# Mutating a minibinder against a SUKH superfamily protein

The target is a SUKH superfamily protein from Gammaproteobacteria.

Target sequence: MQEIIDELLSVADDVAYPLDEPDFDDIVRVEEAILLPLSRSLKTFLEECSHITHGRYEPVTVADEQSHTYLAEVTAKAWSEGIPRDCVPLCEHGANLFVVTLDDEVALYENGELSDKTWPSIWHWVEEVWIRDSEY

Starting binder: MYSEEYDRKFDIKVKIVEAIRDGEIPDEDITYILLRFLKQLDEGDLSEEDREEYREKLRFLYEKLYEVAKSDETREELEKRYNEFFNN

Structure prediction before any mutation:
């Protein structure tokens, strides 16, 4: 985990307007908004990684309610479009949506339909998809 | 030390029960909610005292979810999931 976070930081883009780092209240606020507790893995991702900018992917964030990546809004949209309520979005990209499942795996929905692409954890997704900037 | 984060977690459980009672959360989603809370118990680096306290709150949550569930199928699934977690 820390090794992957360090690697992500090593490839981070230098941007004029860095994303805000979230605090504990930001995480609680989104849990209350979606009425679902987040897994420890997803909370750690939000705390340590979600403020980092890299490549084509813009994962969910919790620090700025006005962001297009704000977890509560992305989740509400996903659930309204038929994504199962036991899945929480990790990252939107075009017509694709990466979600965190109940078992802390990552799955890919393509045009709102579940694909056969999965990753064993958020950290596998960070390394294989986000850091590598892989096209999906 | 006690923190506001603990109180907010308790509030979310009450809000969930109220939302289910009011029909804002579909009956079929209730078991997913219980499972998420049960998994939090396994994920934490909790002291044995804190883990026991959390178990008591989960038992109370289970009882409230069971009361507000609208179908026998949901109640049966809740009971199954709860027994799997607490009978080991």
């Amino acid at each position: 985990m820390q090794e992957i976070i360090d690697e992500l930081l090593s490839v981070a883009d230098d941007v004029a307007y860095p994303l805000d780092e979230p605090d504990f209240d930001d995480i609680v606020r989104v849990e209350e908004a979606i009425l679902l507790p987040l897994s420890r893995s997803l909370k750690t991702f939000l705390e340590e990684c979600s403020h980092i900018t890299h490549g084509r992917y813009e994962p969910v964030t919790v620090a700025d309610e006005q962001s297009h990546t704000y977890l509560a809004e992305v989740t509400a949209k996903a659930w309204s479009e038929g994504i199962p309520r036991d899945c929480v979005p990790l990252c939107e990209h075009g017509a694709n949506l990466f979600v965190v499942t109940l078992d802390d795996e990552v799955a890919l929905y393509e045009n709102g339909e579940l694909s056969d692409k999965t990753w064993p954890s958020i950290w596998h997704w960070v390394e294989e998809v986000w850091i590598r900037d892989s096209e999906y | 030390m006690y923190s506001e984060e603990y109180d907010r977690k308790f509030d979310i459980k009450v809000k969930i029960v109220e939302a289910i009672r009011d029909g804002e959360i579909p009956d079929e989603d209730i078991t997913y909610i219980l499972l998420r809370f049960l998994k939090q118990l396994d994920e934490g680096d909790l002291s044995e005292e804190d883990r026991e306290e959390y178990r008591e709150k989960l038992r109370f949550l289970y009882e409230k979810l069971y009361e507000v569930a609208k179908s026998d199928e949901t109640r049966e699934e809740l009971e199954k999931r709860y027994n799997e977690f607490f009978n080991n």

All structures and binding outcomes here are computed, not measured in a laboratory.

## Mutant 1: I12N and F37Y

Problem: Binder I12, in helix 1, packs against target E31 and E32; binder F37, in helix 2, against target P37. Is the I12N/F37Y mutant predicted to bind less well than the starting design?

Solution: Yes, less well, with no reliable pose. Both mutations add polarity to greasy contacts, and either could be responsible.

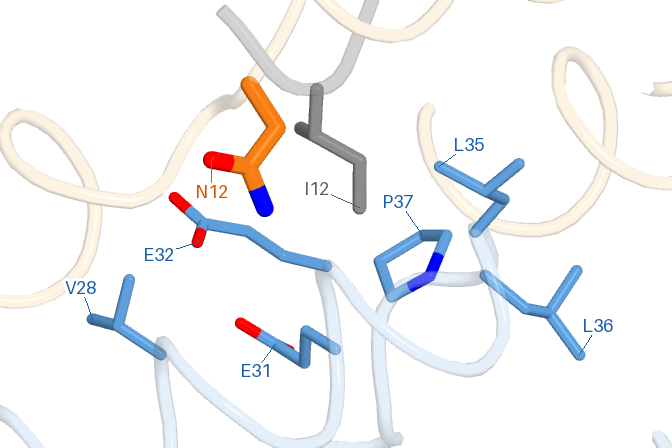
I12N near target E31, E32 and P37, with the old side chain gray, the new one orange and target residues blue. Throughout, dashed lines are the polar contacts of just the one model drawn; some don't hold up in repeat predictions, and the text doesn't count them.

## Mutant 2: I25V

Problem: Binder I25, in a loop, rests on target L35. Does I25V reduce predicted affinity?

Solution: Yes, it seems to decrease, and the pose becomes uncertain. Valine is one carbon smaller and may leave this hydrophobic patch underfilled.

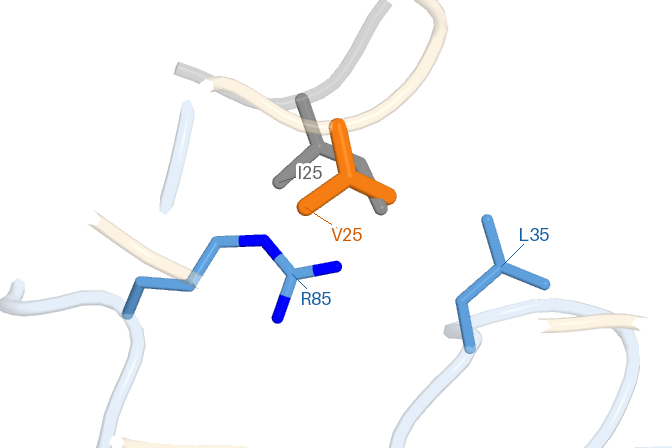
I25V near target L35 and R85.

## Mutant 3: I33V

Problem: Binder I33, in helix 2, grazes target L36 and R85. Does I33V make the modelled binder stickier?

Solution: No, less sticky, without a dependable pose. Even this light contact may need isoleucine's reach.

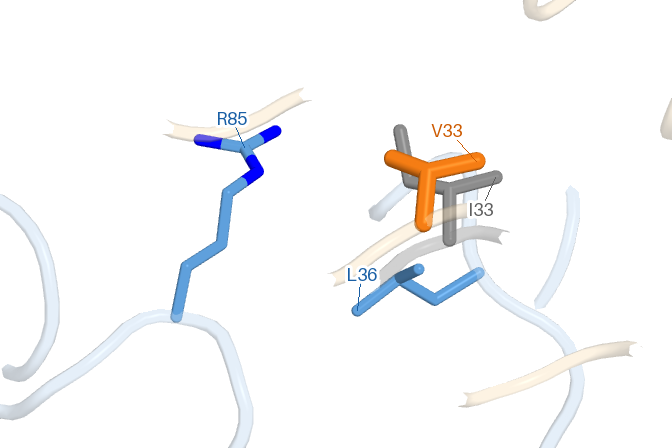
I33V near target L36 and R85.

## Mutant 4: K39Q

Problem: Binder K39, in helix 2, lies against target L102 and forms a salt bridge with target D103. Can I order K39Q and expect to keep binding?

Solution: No, predicted binding drops, and no clear pose emerges. Neutral glutamine cannot form the salt bridge, a likely cause.

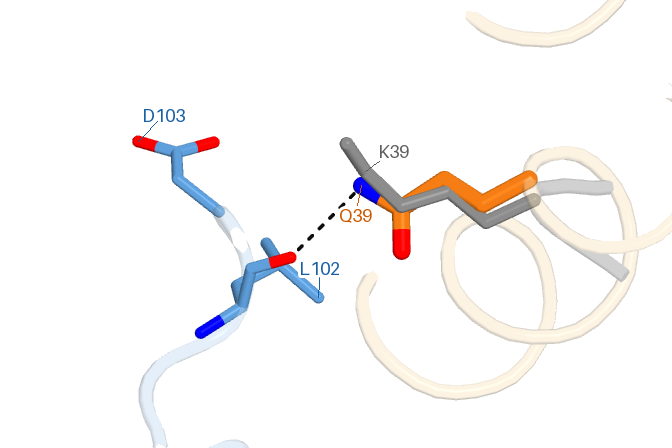
K39Q near target L102 and D103.

## Mutant 5: E43R and D45E

Problem: Binder E43, ending helix 2, packs against target S39 and R40 and hydrogen-bonds to R40, close to the like-charged target D104. Binder loop residue D45 forms a salt bridge with target R40. Is predicted binding preserved with E43R and D45E?

Solution: No, it is reduced, and the pose is unreliable. Arginine might repel target R40, or the longer glutamate might misplace the bridge; this mutant cannot separate the two.

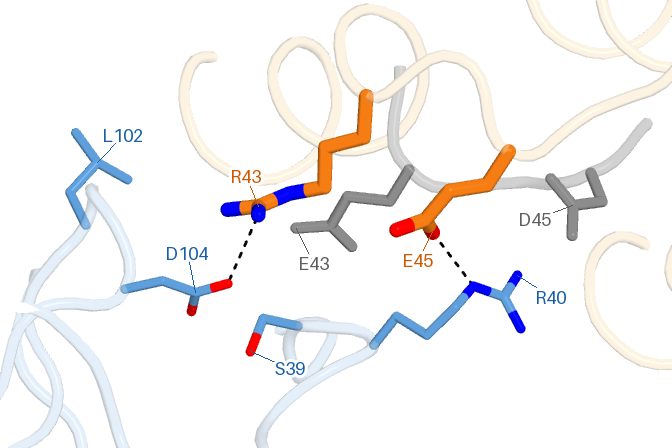
E43R and D45E near target S39, R40 and D104.

## Mutant 6: D29E

Problem: Binder D29, in helix 2, packs against target R85 and forms a salt bridge with it. Is D29E predicted to bind less well than the best design so far, still the starting one?

Solution: Yes, less well, with no trustworthy pose. The charge is unchanged, so aspartate's shorter reach probably matters.

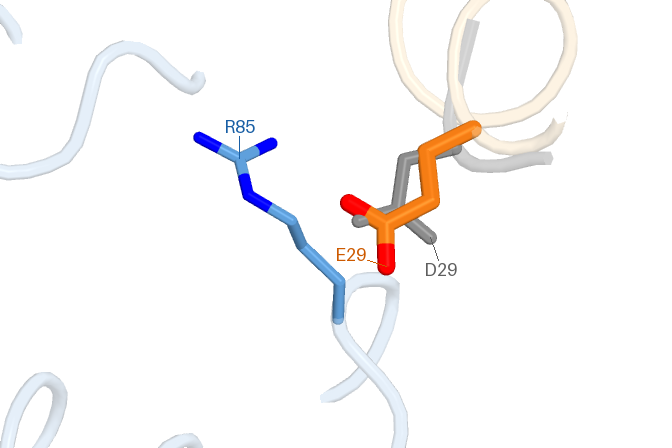
D29E near target R85.

## Mutant 7: I12L and I25V

Problem: Binder I12 sits against target E31 and E32, and binder I25 against target L35. Do I12L and I25V together reduce predicted affinity?

Solution: No, it seems to increase, and both are carried forward. Binder L12 keeps the old contacts and adds target P37, while binder V25 only brushes target L35. Binder A19 gains packing on target L35, and binder Y32 on target R85, though binder R36 loses its hydrogen bond to the target D86 backbone. Since I25V alone fares worse, leucine's different branching probably supplies the gain.

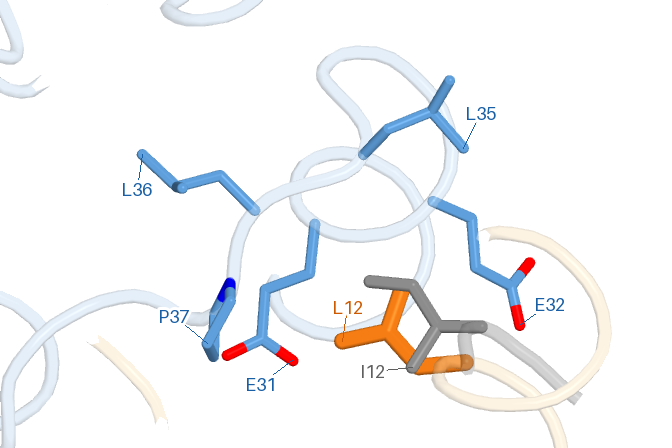
I12L near target E31, E32 and P37.

## Mutant 8: Q40D

Problem: Binder Q40, in helix 2, packs against target P37. Does adding Q40D make the modelled binder stickier?

Solution: Yes, stickier, so it stays. Binder D40 only skims target P37 and L38, and binder R8 and R36 lose contacts, but binder I16 now reaches target L36 and P37. The shorter side chain may let helix 1 settle onto this loop.

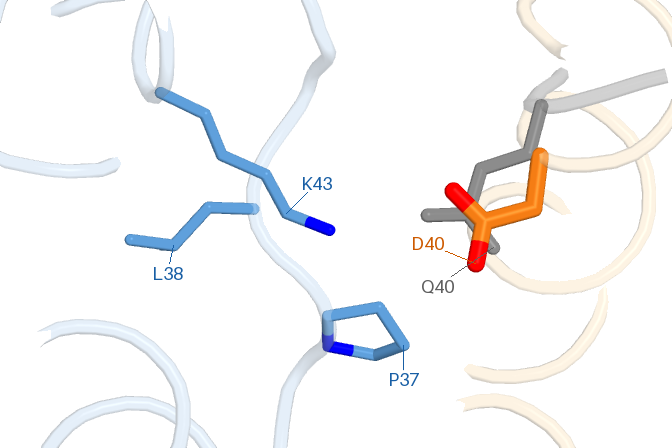
Q40D near target P37, L38 and K43.

## Mutant 9: E5K

Problem: Binder E5, in helix 1, starts out against target F24 but has no stable contact in the best design so far. Can I order E5K and expect to keep binding?

Solution: No, predicted binding drops sharply, with no reliable pose. The contacts do not explain this, though the reversal crowds positive charge beside binder R8 and K9.

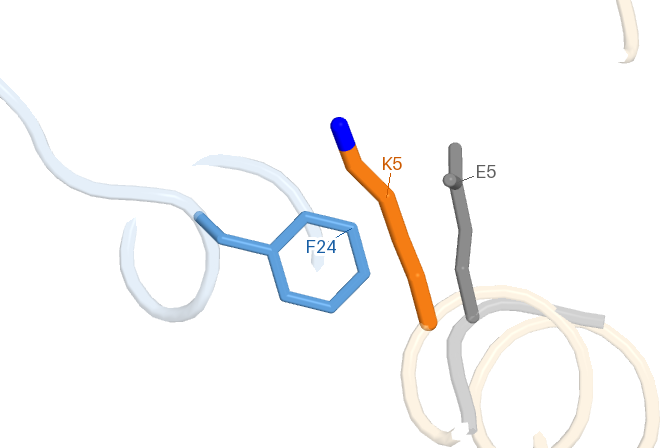
E5K near target F24.

## Mutant 10: D29I

Problem: Binder D29 still pairs with target R85. Is predicted binding preserved with D29I?

Solution: No, it is reduced. Isoleucine packs against target R85 but cannot form the salt bridge, which probably anchors helix 2. The pose shifts: binder Y32 gains a hydrogen bond to the target P37 backbone, while binder F37 leaves that proline.

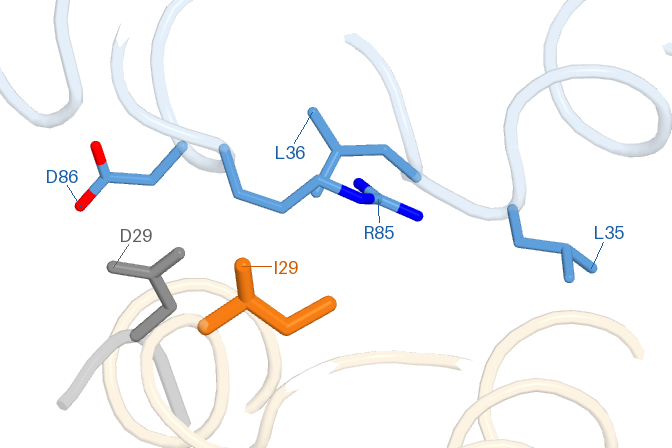
D29I near target R85 and D86, with the old binder laid onto the new pose.

## Mutant 11: Y66L

Problem: Binder Y66, in helix 3, makes no lasting target contact. Is Y66L predicted to bind less well than the best design so far?

Solution: No, it is predicted to bind better and is kept. Leucine makes no lasting contact either, so any benefit is presumably indirect, perhaps through the binder's own packing.

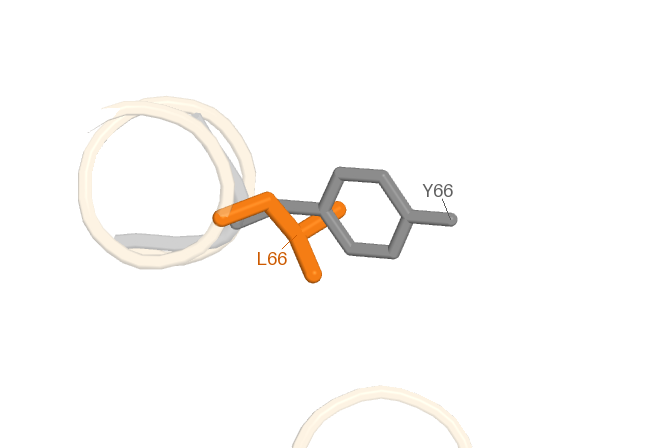
Y66L, with no target residue close enough to draw.

## Mutant 12: L34F

Problem: Binder L34, in helix 2, has no stable contact with the target. Does L34F reduce predicted affinity?

Solution: No, it seems to increase, and L34F joins the design. Phenylalanine also stays off the target. Its larger ring might brace the helix, but the contacts offer no explanation.

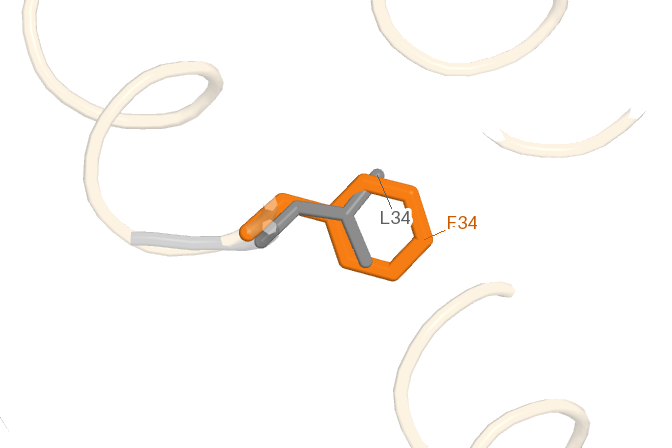
L34F, with no target residue close enough to draw.

## Mutant 13: E5K and G44S

Problem: Binder E5 has no persistent target contact, and binder loop residue G44 grazes target R40. Do E5K and G44S make the modelled binder stickier?

Solution: No, far less sticky. Binder K5 packs against target F24, and binder S44 still grazes target R40. Binder R8 gains a salt bridge with target D25, but binder K9 approaches the like-charged target K43, and binder L12, I33 and K39 lose packing. E5K is the likelier cause, given its earlier result, though G44S may contribute.

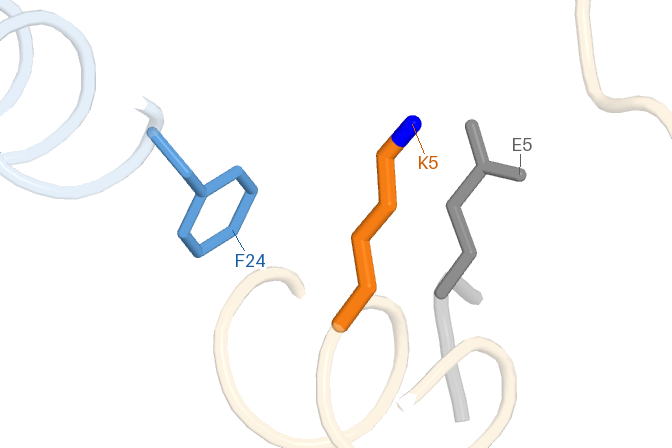
E5K near target F24.

## Mutant 14: I16T

Problem: Binder I16, in helix 1, covers target L35, L36 and P37. Can I order I16T and expect to keep binding?

Solution: No, predicted binding falls steeply. Threonine touches only target L35 and hydrogen-bonds to its backbone. That bond apparently cannot repay the lost hydrophobic packing.

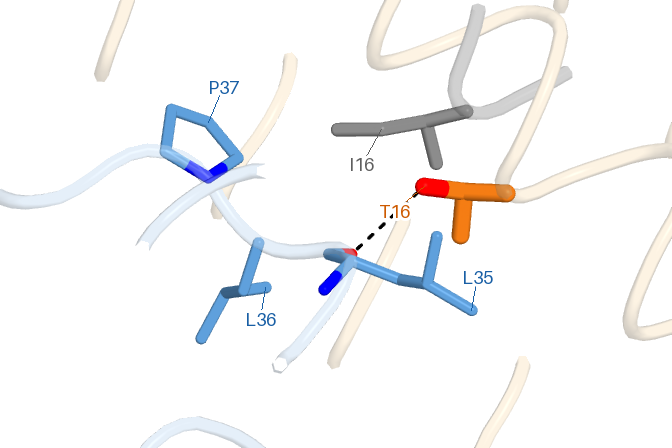
I16T near target L35, L36 and P37.

## Mutant 15: D29I

Problem: Binder D29 retains its salt bridge with target R85. Is predicted binding preserved with D29I, now alongside Y66L and L34F?

Solution: No, it is greatly reduced. Isoleucine again packs without the bridge, and the pose shifts. Binder E5 and R8 gain salt bridges with target K43 and D25, respectively, but binder I16 and A19 lose packing on the target's L35–P37 loop. Aspartate seems to hold the binder in register.

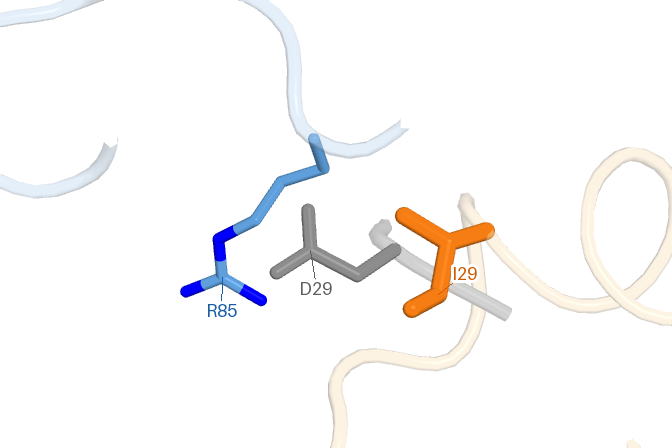
D29I near target R85.

## Mutant 16: L41F

Problem: Binder L41, in helix 2, has no steady hold on the target. Is L41F predicted to bind less well than the best design so far?

Solution: No, about as well, and it is not adopted. Phenylalanine gains no steady contact, and the position appears to tolerate its bulk.

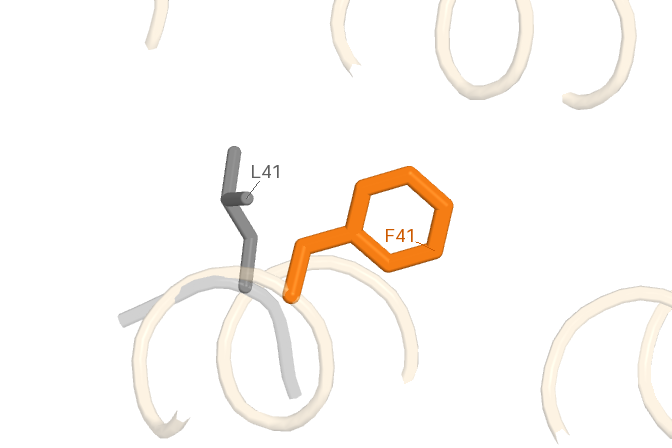
L41F, with no target residue close enough to draw.

## The final design

The best design is mutant 12, carrying I12L, I25V, L34F, Q40D and Y66L. It is predicted to bind far better than the start, with a confidently modelled interface.

Final binder: MYSEEYDRKFDLKVKIVEAIRDGEVPDEDITYIFLRFLKDLDEGDLSEEDREEYREKLRFLYEKLLEVAKSDETREELEKRYNEFFNN

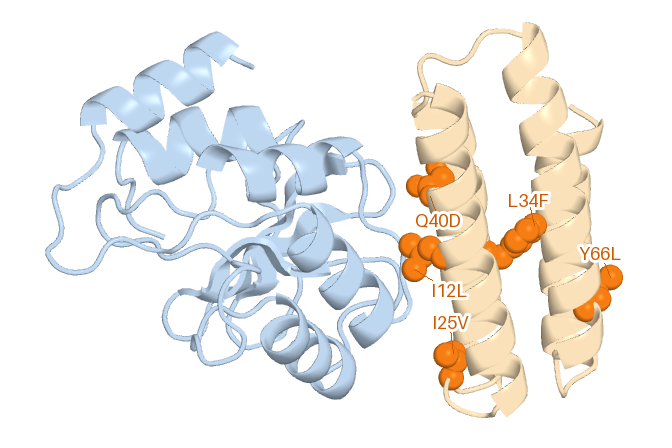
The final complex, with the target pale blue, the binder pale orange and the mutated side chains as orange spheres.

## What this target wants

The predictions favor hydrophobic cover over the target's L35–P37 loop, supplied by binder L12, I16, A19 and F37, with binder R36 lying alongside. A small polar residue at binder position 16 fares badly.

Around this patch, they favor a short acid at binder position 29 for target R85, with binder Y32 and I33 packed beside it, and lysine at binder position 39 for target L102 and D103. The modelled interface also pairs binder K15 with target E32, and binder E43 with the target R40 backbone. Binder D40, F34 and L66 appear to help with little or no direct contact.

The predictions argue against lengthening or neutralizing binder D29, neutralizing binder K39, trimming binder I33 and placing lysine at binder position 5. The pairs I12N/F37Y and E43R/D45E are also disfavored, and I25V is favored only in company with I12L.